Designing a minibinder against a PatA-like domain

A protein surface that mixes greasy side chains with charged ones poses a double problem: a binder must cover the former without stranding the latter away from water or a polar partner. The site here, on a PatA-like N-terminal domain-containing protein from Chloracidobacterium, set leucine, isoleucine and phenylalanine among arginines and aspartates. All structures and binding outcomes below were predictions, with no affinity measurements behind them.

Target sequence: MATSGNLADLDLLTLTQILCRAGRLAALELVQDEQRGWIYFENGRVVHATLNTLAGEPALLALLRWQAGQFRIMPGFYAPDQTLELSWPELTALVLNLPSGKWNVP

Starting binder, 66 residues: MSEGEMSEKELAEIILEVLKEMNREVGVDNPEEMEKLRKLLEEDNMEEFMKLAKKYIHILARKEMQ

Structure prediction before any mutation:
């Protein structure tokens, strides 16, 4: 059965904005094919990200390119590390600087 | 062990709260748009809710950065 947590329905930029602005302690799990990533939100900021063995900004940038995949939101999950400190305006600026054509390439 | 994942309806309610805060921060008054979103949530029309909410979040986020 299809789940309600599909990035095709609610893109990652929108999700991260929502979670940052809501100020909730949460982790966002992202799965595409055999790749699994996490983005951690604490106090309205992205504080950590992972994608397989990547961590920090490289992981976050790779995840932000995803156009498809499944997501789950886990309230109350603390980050296992602190590698980032990005507010929602900084996240938005980061994504707006990505070429839009790259979002359509796997 | 439970993952404790958030439901789609819970996410939709959070989105409404976020939009209200964004409207307030940028000084936008859009009661017709907010009512449209509320009706979609009441009708359990999550697909259209998410489409419209995404549009408004993008519009408001751009205003905040300007």
């Amino acid at each position: 059965m299809a789940t309600s947590g599909n990035l095709a329905d609610l893109d990652l930029l929108t999700l991260t904005q929502i979670l940052c602005r809501a100020g909730r302690l949460a982790a966002l799990e992202l799965v595409q094919d055999e790749q699994r990533g996490w983005i951690y939100f604490e106090n309205g900021r992205v504080v950590h990200a992972t994608l397989n063995t990547l961590a920090g900004e490289p992981a976050l940038l790779a995840l932000l390119r995803w156009q498809a995949g499944q997501f789950r939101i886990m309230p109350g999950f603390y980050a296992p590390d602190q590698t980032l400190e990005l507010s929602w305006p900084e996240l938005t600026a980061l994504v707006l600087n990505l070429p839009s054509g790259k979002w359509n390439v796997p | 062990m439970s993952e404790g994942e958030m439901s789609e309806k819970e996410l939709a309610e959070i989105i409404l709260e976020v939009l209200k805060e964004m409207n307030r921060e940028v000084g936008v008054d859009n009661p017709e748009e907010m009512e449209k979103l509320r009706k979609l949530l009441e009708e359990d029309n999550m697909e259209e809710f998410m489409k419209l909410a995404k549009k408004y979040i993008h519009i408001l986020a751009r205003k905040e950065m300007q």

Each mutant was built on the template, the best design up to that point, and compared with it. Mutated residues belonged to the binder, and the partners named for them belonged to the target.

The first mutant changed leucine 11 to tyrosine and isoleucine 14 to valine in the binder's first helix. Leu11 had packed against target Phe71 and Ile73, and Ile14 against Arg24. The modelled interface deteriorated, and no reliable binding pose emerged. Tyrosine may have crowded a nonpolar site, or valine may have fallen short of its partner.

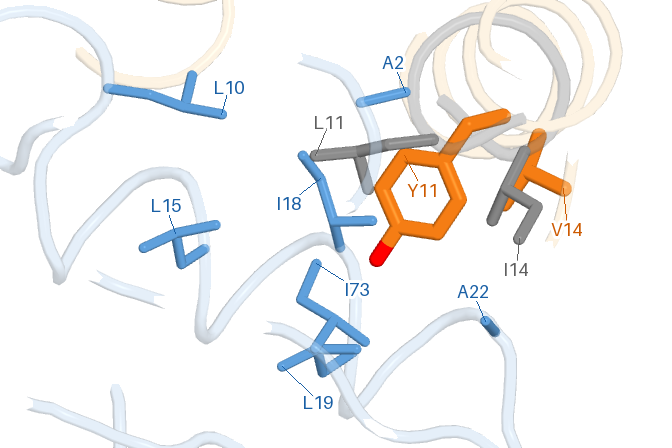
Leucine 11 to tyrosine and isoleucine 14 to valine near target Leu15, Ile18 and Ile73, with old side chains gray, new ones orange and target residues blue. Here and below, any dashes link polar atoms that lie close in one sampled model; the text follows the consensus of the predictions, so the two can differ.

Next came methionine 22 to tyrosine, where the methionine had rested on target Arg21. This was predicted to destabilize the complex. Tyr22 still touched Arg21 and added a hydrogen bond to Gln17, but the binder's third helix lost packing against target Thr14, Ile18 and Trp88. The rigid ring probably cost more elsewhere than its hydrogen bond earned.

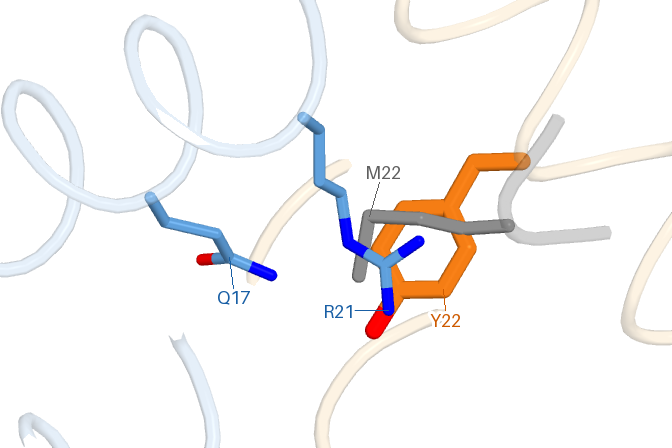
Methionine 22 to tyrosine, with target Gln17 and Arg21.

Valine 18 to aspartate was paired with histidine 58 to asparagine. Val18 had lain against target Arg21 and Ala22, while His58 had hydrogen-bonded to Thr14. The predicted loss was large, leaving no trustworthy pose. Burying a carboxylate in place of valine was a plausible cause, although neither mutation was tested alone.

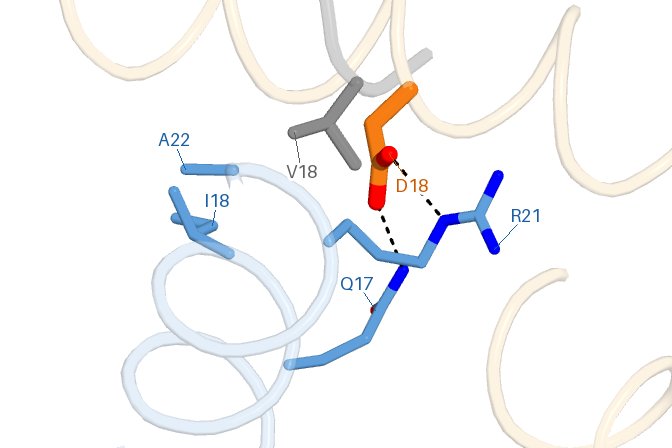
Valine 18 to aspartate, with target Gln17, Ile18, Arg21 and Ala22.

Glutamate 25 to arginine and glutamate 64 to leucine replaced residues that formed salt bridges with target Arg21; Glu64 had also touched Trp88. The modelled interface deteriorated. Both new side chains met Trp88, but the binder shifted and its N-terminal loop lost bonds to target Arg72 and Ile73. Arg21 now faced positive Arg25 instead of acidic partners, a likely source of repulsion.

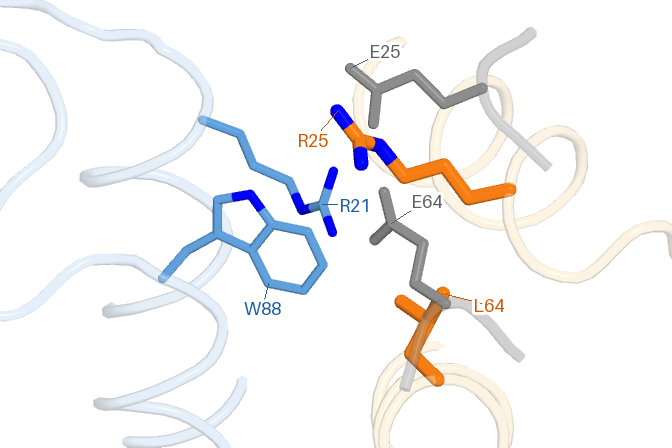
Glutamate 25 to arginine and glutamate 64 to leucine, with target Arg21 and Trp88.

Another mutant combined methionine 6 to arginine with isoleucine 14 to valine. Met6 had packed on target Ile73 and Pro75 and shared a backbone hydrogen bond with Ile73, while Ile14 had met Arg24. The pair was predicted to destabilize the complex severely, and the placement became uncertain. A charge probably suited that nonpolar patch poorly, though Val14 may have contributed.

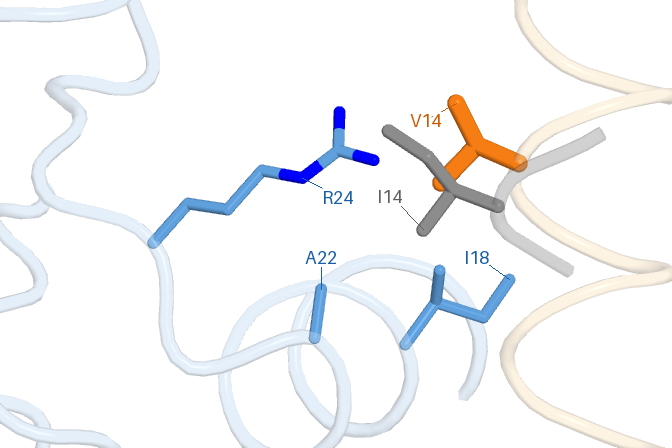
Isoleucine 14 to valine, with target Ile18, Ala22 and Arg24.

Leucine 11 to asparagine and glutamate 64 to arginine altered the contact with target Phe71 and Ile73 and a salt bridge to Arg21. A large predicted loss followed, without a dependable pose. Either could have been responsible: an amide covers hydrophobic surface poorly, and arginines tend to repel each other.

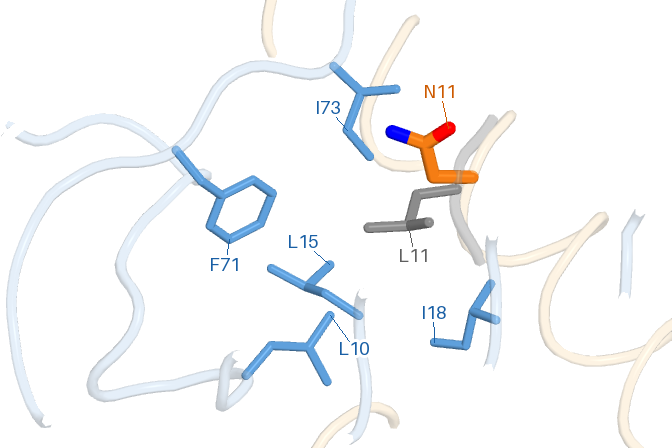
Leucine 11 to asparagine, overlaid on the earlier design's pose, near target Phe71 and Ile73.

Glutamate 3 to leucine came with glutamate 8 to histidine. Glu3 had grazed target Met74 and Phe77, and Glu8 had packed on Ser4. The modelled interface deteriorated. Leu3 found no lasting partner and His8 only brushed Ser4, small differences that did not clearly explain the result.

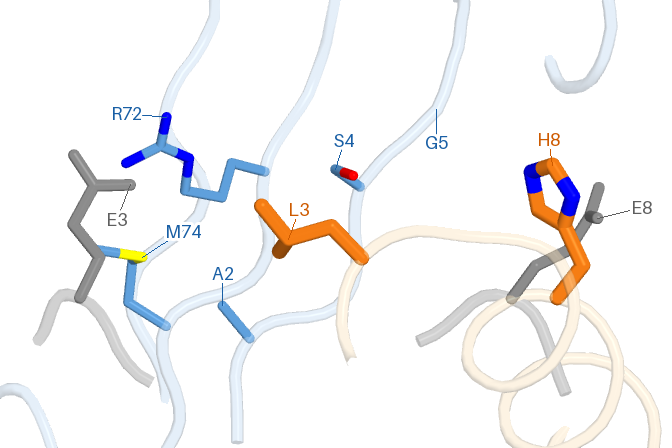
Glutamate 3 to leucine and glutamate 8 to histidine, near target Ser4, Arg72 and Met74.

Methionine 22 to glutamate revisited the residue lying on target Arg21. Predicted binding stayed about level. Glu22 formed a salt bridge with Arg21 while binder Glu64 lost its own, so one ion pair seemed simply to replace another.

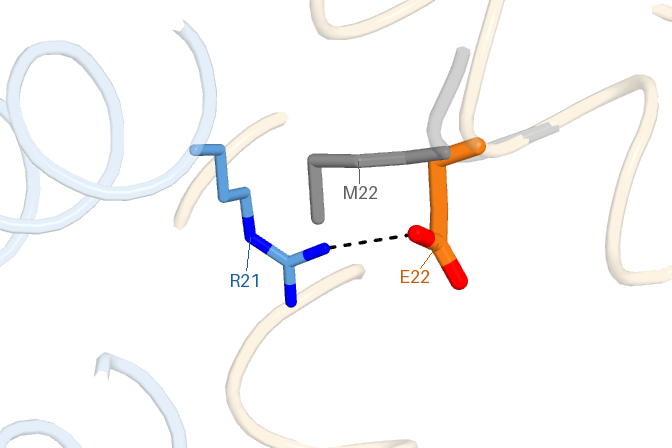
Methionine 22 to glutamate, with target Arg21.

Glutamate 8 to aspartate shortened the residue against target Ser4, and glutamate 17 to glutamine changed one with no regular partner. The modelled interface held steady. Asp8 skimmed Thr3 and Gln17 stayed free of the target. The binder's N-terminal loop traded bonds to target Arg72 and Ile73 for others to Met1 and Thr3, perhaps an even exchange.

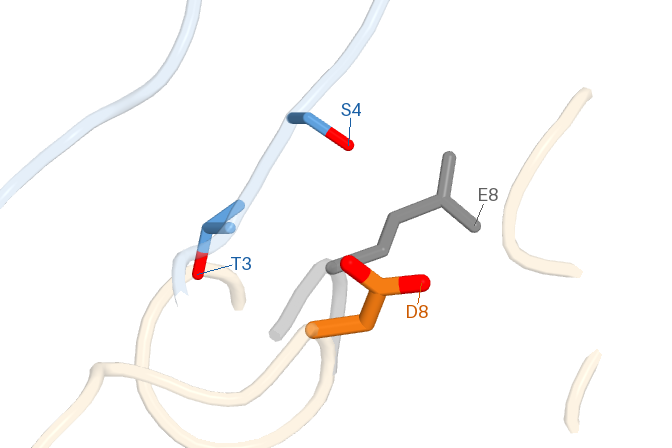
Glutamate 8 to aspartate, with target Thr3 and Ser4.

Alanine 61 to asparagine altered a third-helix residue that had scarcely reached target Gln17 and Arg21. The modelled interface improved greatly, and this mutant became the template. Asn61 hydrogen-bonded to Gln17, and the backbone of binder Met6 gained a bond to target Ser4, although Glu64 left Trp88. Asparagine apparently supplied the reach and polar group that alanine lacked, without much bulk.

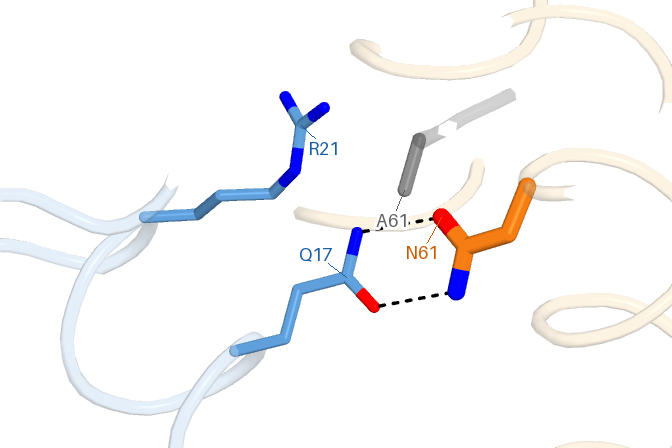
Alanine 61 to asparagine, with target Gln17 and Arg21.

Lysine 51 to arginine changed a residue in faint contact with target Asp9. There was no appreciable predicted change. Arg51 kept the positive charge but made no persistent contact, suggesting a peripheral position.

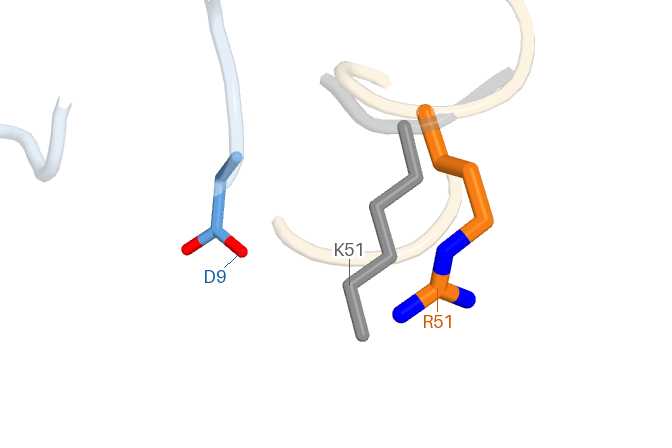
Lysine 51 to arginine, with target Asp9.

Glutamate 47 to serine was combined with histidine 58 to aspartate. Glu47 had sat near the like-charged target Asp9, while His58 in this template hydrogen-bonded to Asp11 and Thr14. The result was a predicted gain, and both mutations were carried forward. Ser47 hydrogen-bonded to Asp9, whereas Asp58 only grazed Thr14. Binder Met50 also settled against Asp9 and Lys54 formed a salt bridge with Asp11. Relief of repulsion was an attractive explanation, but the mutations were never separated.

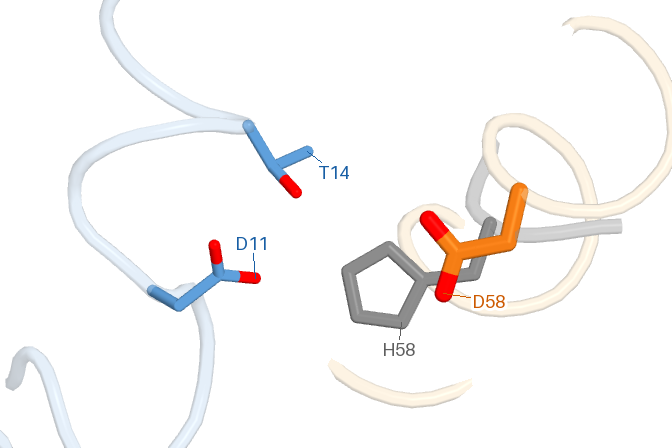
Histidine 58 to aspartate, with target Asp11 and Thr14.

Glutamate 8 to tryptophan and methionine 50 to tyrosine followed. Glu8 now only brushed target Thr3, and Met50 lay against Asp9 and Leu10. The pair was predicted to stabilize the complex and entered the template. Trp8 rested on Ser4. Tyr50 packed against Ser4, Asp9, Leu10 and Phe71 and hydrogen-bonded to the Ser4 backbone, while binder Met46 reached target Gly5. Tyrosine's ring and hydroxyl seemed well matched to this partly greasy, partly polar patch.

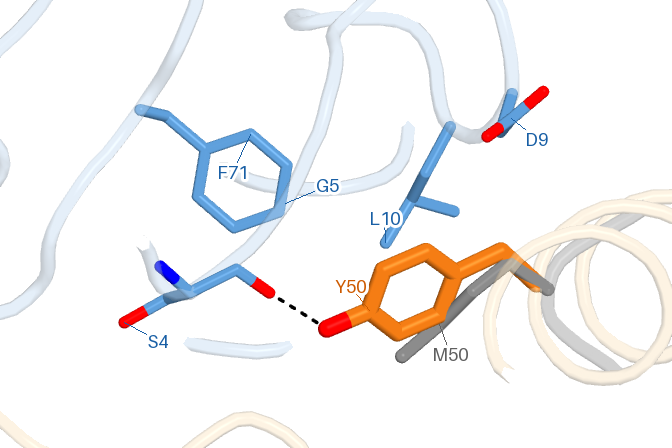
Methionine 50 to tyrosine, with target Ser4, Gly5, Asp9, Leu10 and Phe71.

Glutamate 3 to proline, at a position now without a stable partner, accompanied tryptophan 8 to alanine, which removed the ring on target Ser4. Predicted binding was essentially unchanged. Pro3 made no lasting contact, Ala8 hardly met Ser4, and binder Met46 left Gly5. Unless proline compensated, the tryptophan was dispensable, pointing to Tyr50 as the main source of the preceding gain.

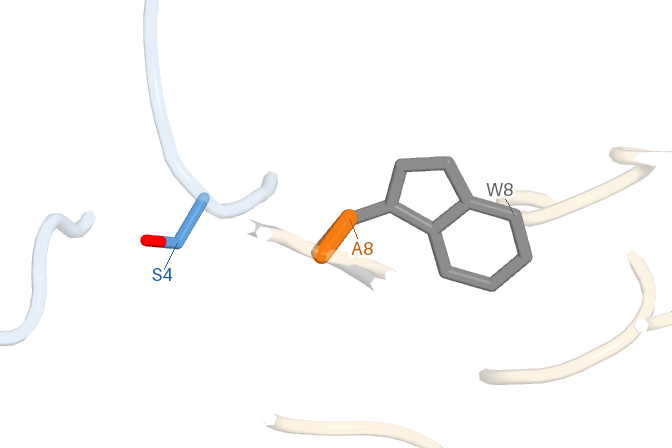
Tryptophan 8 to alanine, with target Ser4.

Lysine 51 to arginine returned alongside isoleucine 59 to threonine. Lys51 by now packed on target Asp9, while Ile59 had no consistent partner. The modelled interface neither improved nor deteriorated. Arg51 preserved the packing and Thr59 stayed off the target, leaving the chemistry much as before.

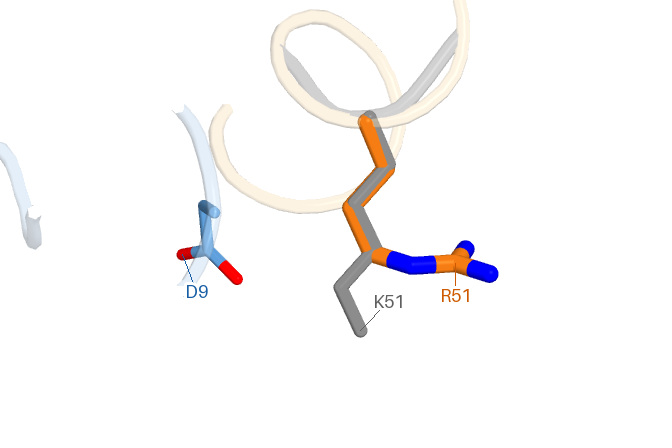
Lysine 51 to arginine, from the double mutant, with target Asp9.

Lysine 51 to arginine was then tried alone, again replacing the lysine against target Asp9. The outcome was predicted to be neutral. Arg51 added a salt bridge to Asp9, but ion pairs at an interface's edge compete with water, which may be why it brought so little.

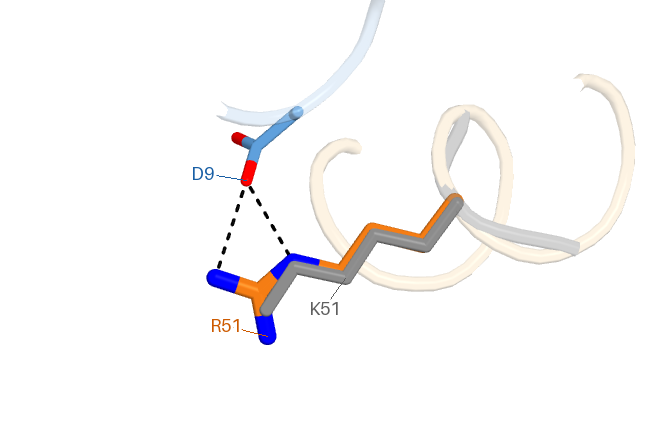
Lysine 51 to arginine as a single mutation, with target Asp9.

Glutamate 5 to lysine was joined by methionine 22 to glutamate. Glu5 had packed on target Ala2, Arg72 and Met74 and formed a salt bridge with Arg72; Met22 had rested on Arg21. The modelled interface deteriorated sharply. Lys5 lost hold of the target and the binder shifted. Glu22 paired with Arg21, but the Glu25 salt bridge and the Ser47 hydrogen bond disappeared. Since Glu22 alone had been neutral on an earlier template, the charge reversal beside Arg72 was the likelier cause.

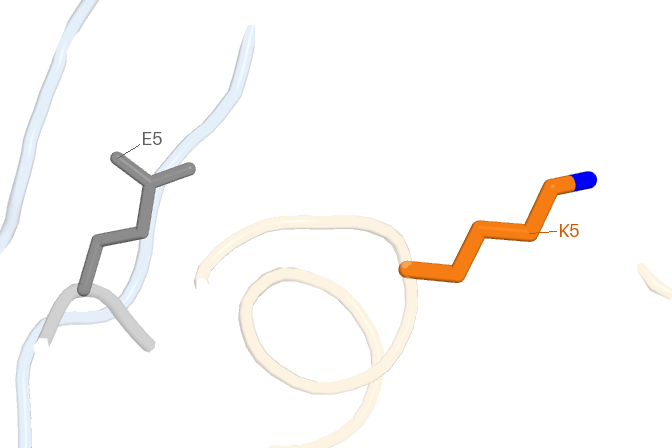
Glutamate 5 to lysine, with the old binder overlaid on the new pose and no target residue near enough to draw.

Glutamate 32 to lysine and leucine 41 to isoleucine changed second-helix residues that had no steady target partners. Predicted binding remained comparable. Neither replacement engaged the target, which probably explained the tolerance.

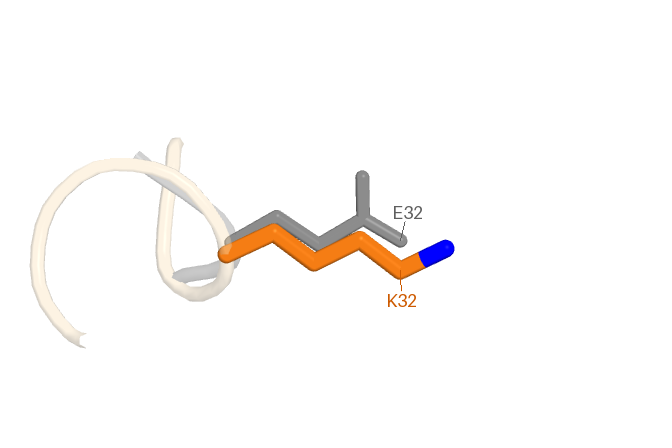
Glutamate 32 to lysine, with no target residue near enough to draw.

The best design overall was the template carrying Trp8, Ser47, Tyr50, Asp58 and Asn61. Its predicted gain over the starting binder was large, and its interface was modelled with confidence.

Final binder: MSEGEMSWKELAEIILEVLKEMNREVGVDNPEEMEKLRKLLEEDNMSEFYKLAKKYIDILNRKEMQ

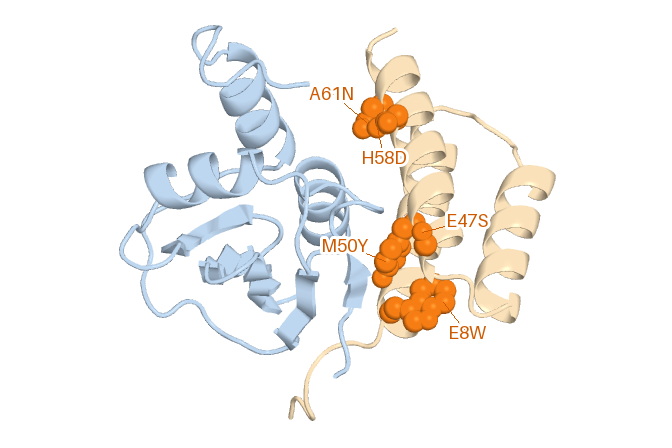
The whole final complex, with the target pale blue, the binder pale orange and side chains that differ from the start as orange spheres.

The predictions favored a hydrophobic center, with binder Met6, Leu11, Ile14, Ile15 and Val18 covering target Ile73, Pro75, Phe71, Ile18 and the neighboring arginines, and Ile57 also resting on Ile18. Around it they favored acids at binder positions 5, 25 and 64, facing target Arg72 and Arg21. Along the third helix they preferred a small polar residue at 47 for target Asp9, tyrosine at 50 for Ser4, Leu10 and Phe71, and above all asparagine at 61 for Gln17, with Lys54 pairing with Asp11.

The things to avoid, mostly inferred from double mutants, were charged or polar groups in the hydrophobic center, positive charge facing the target's arginines, and a bulky ring at binder position 22. New hydrogen bonds and salt bridges were favored mainly when the surrounding packing survived.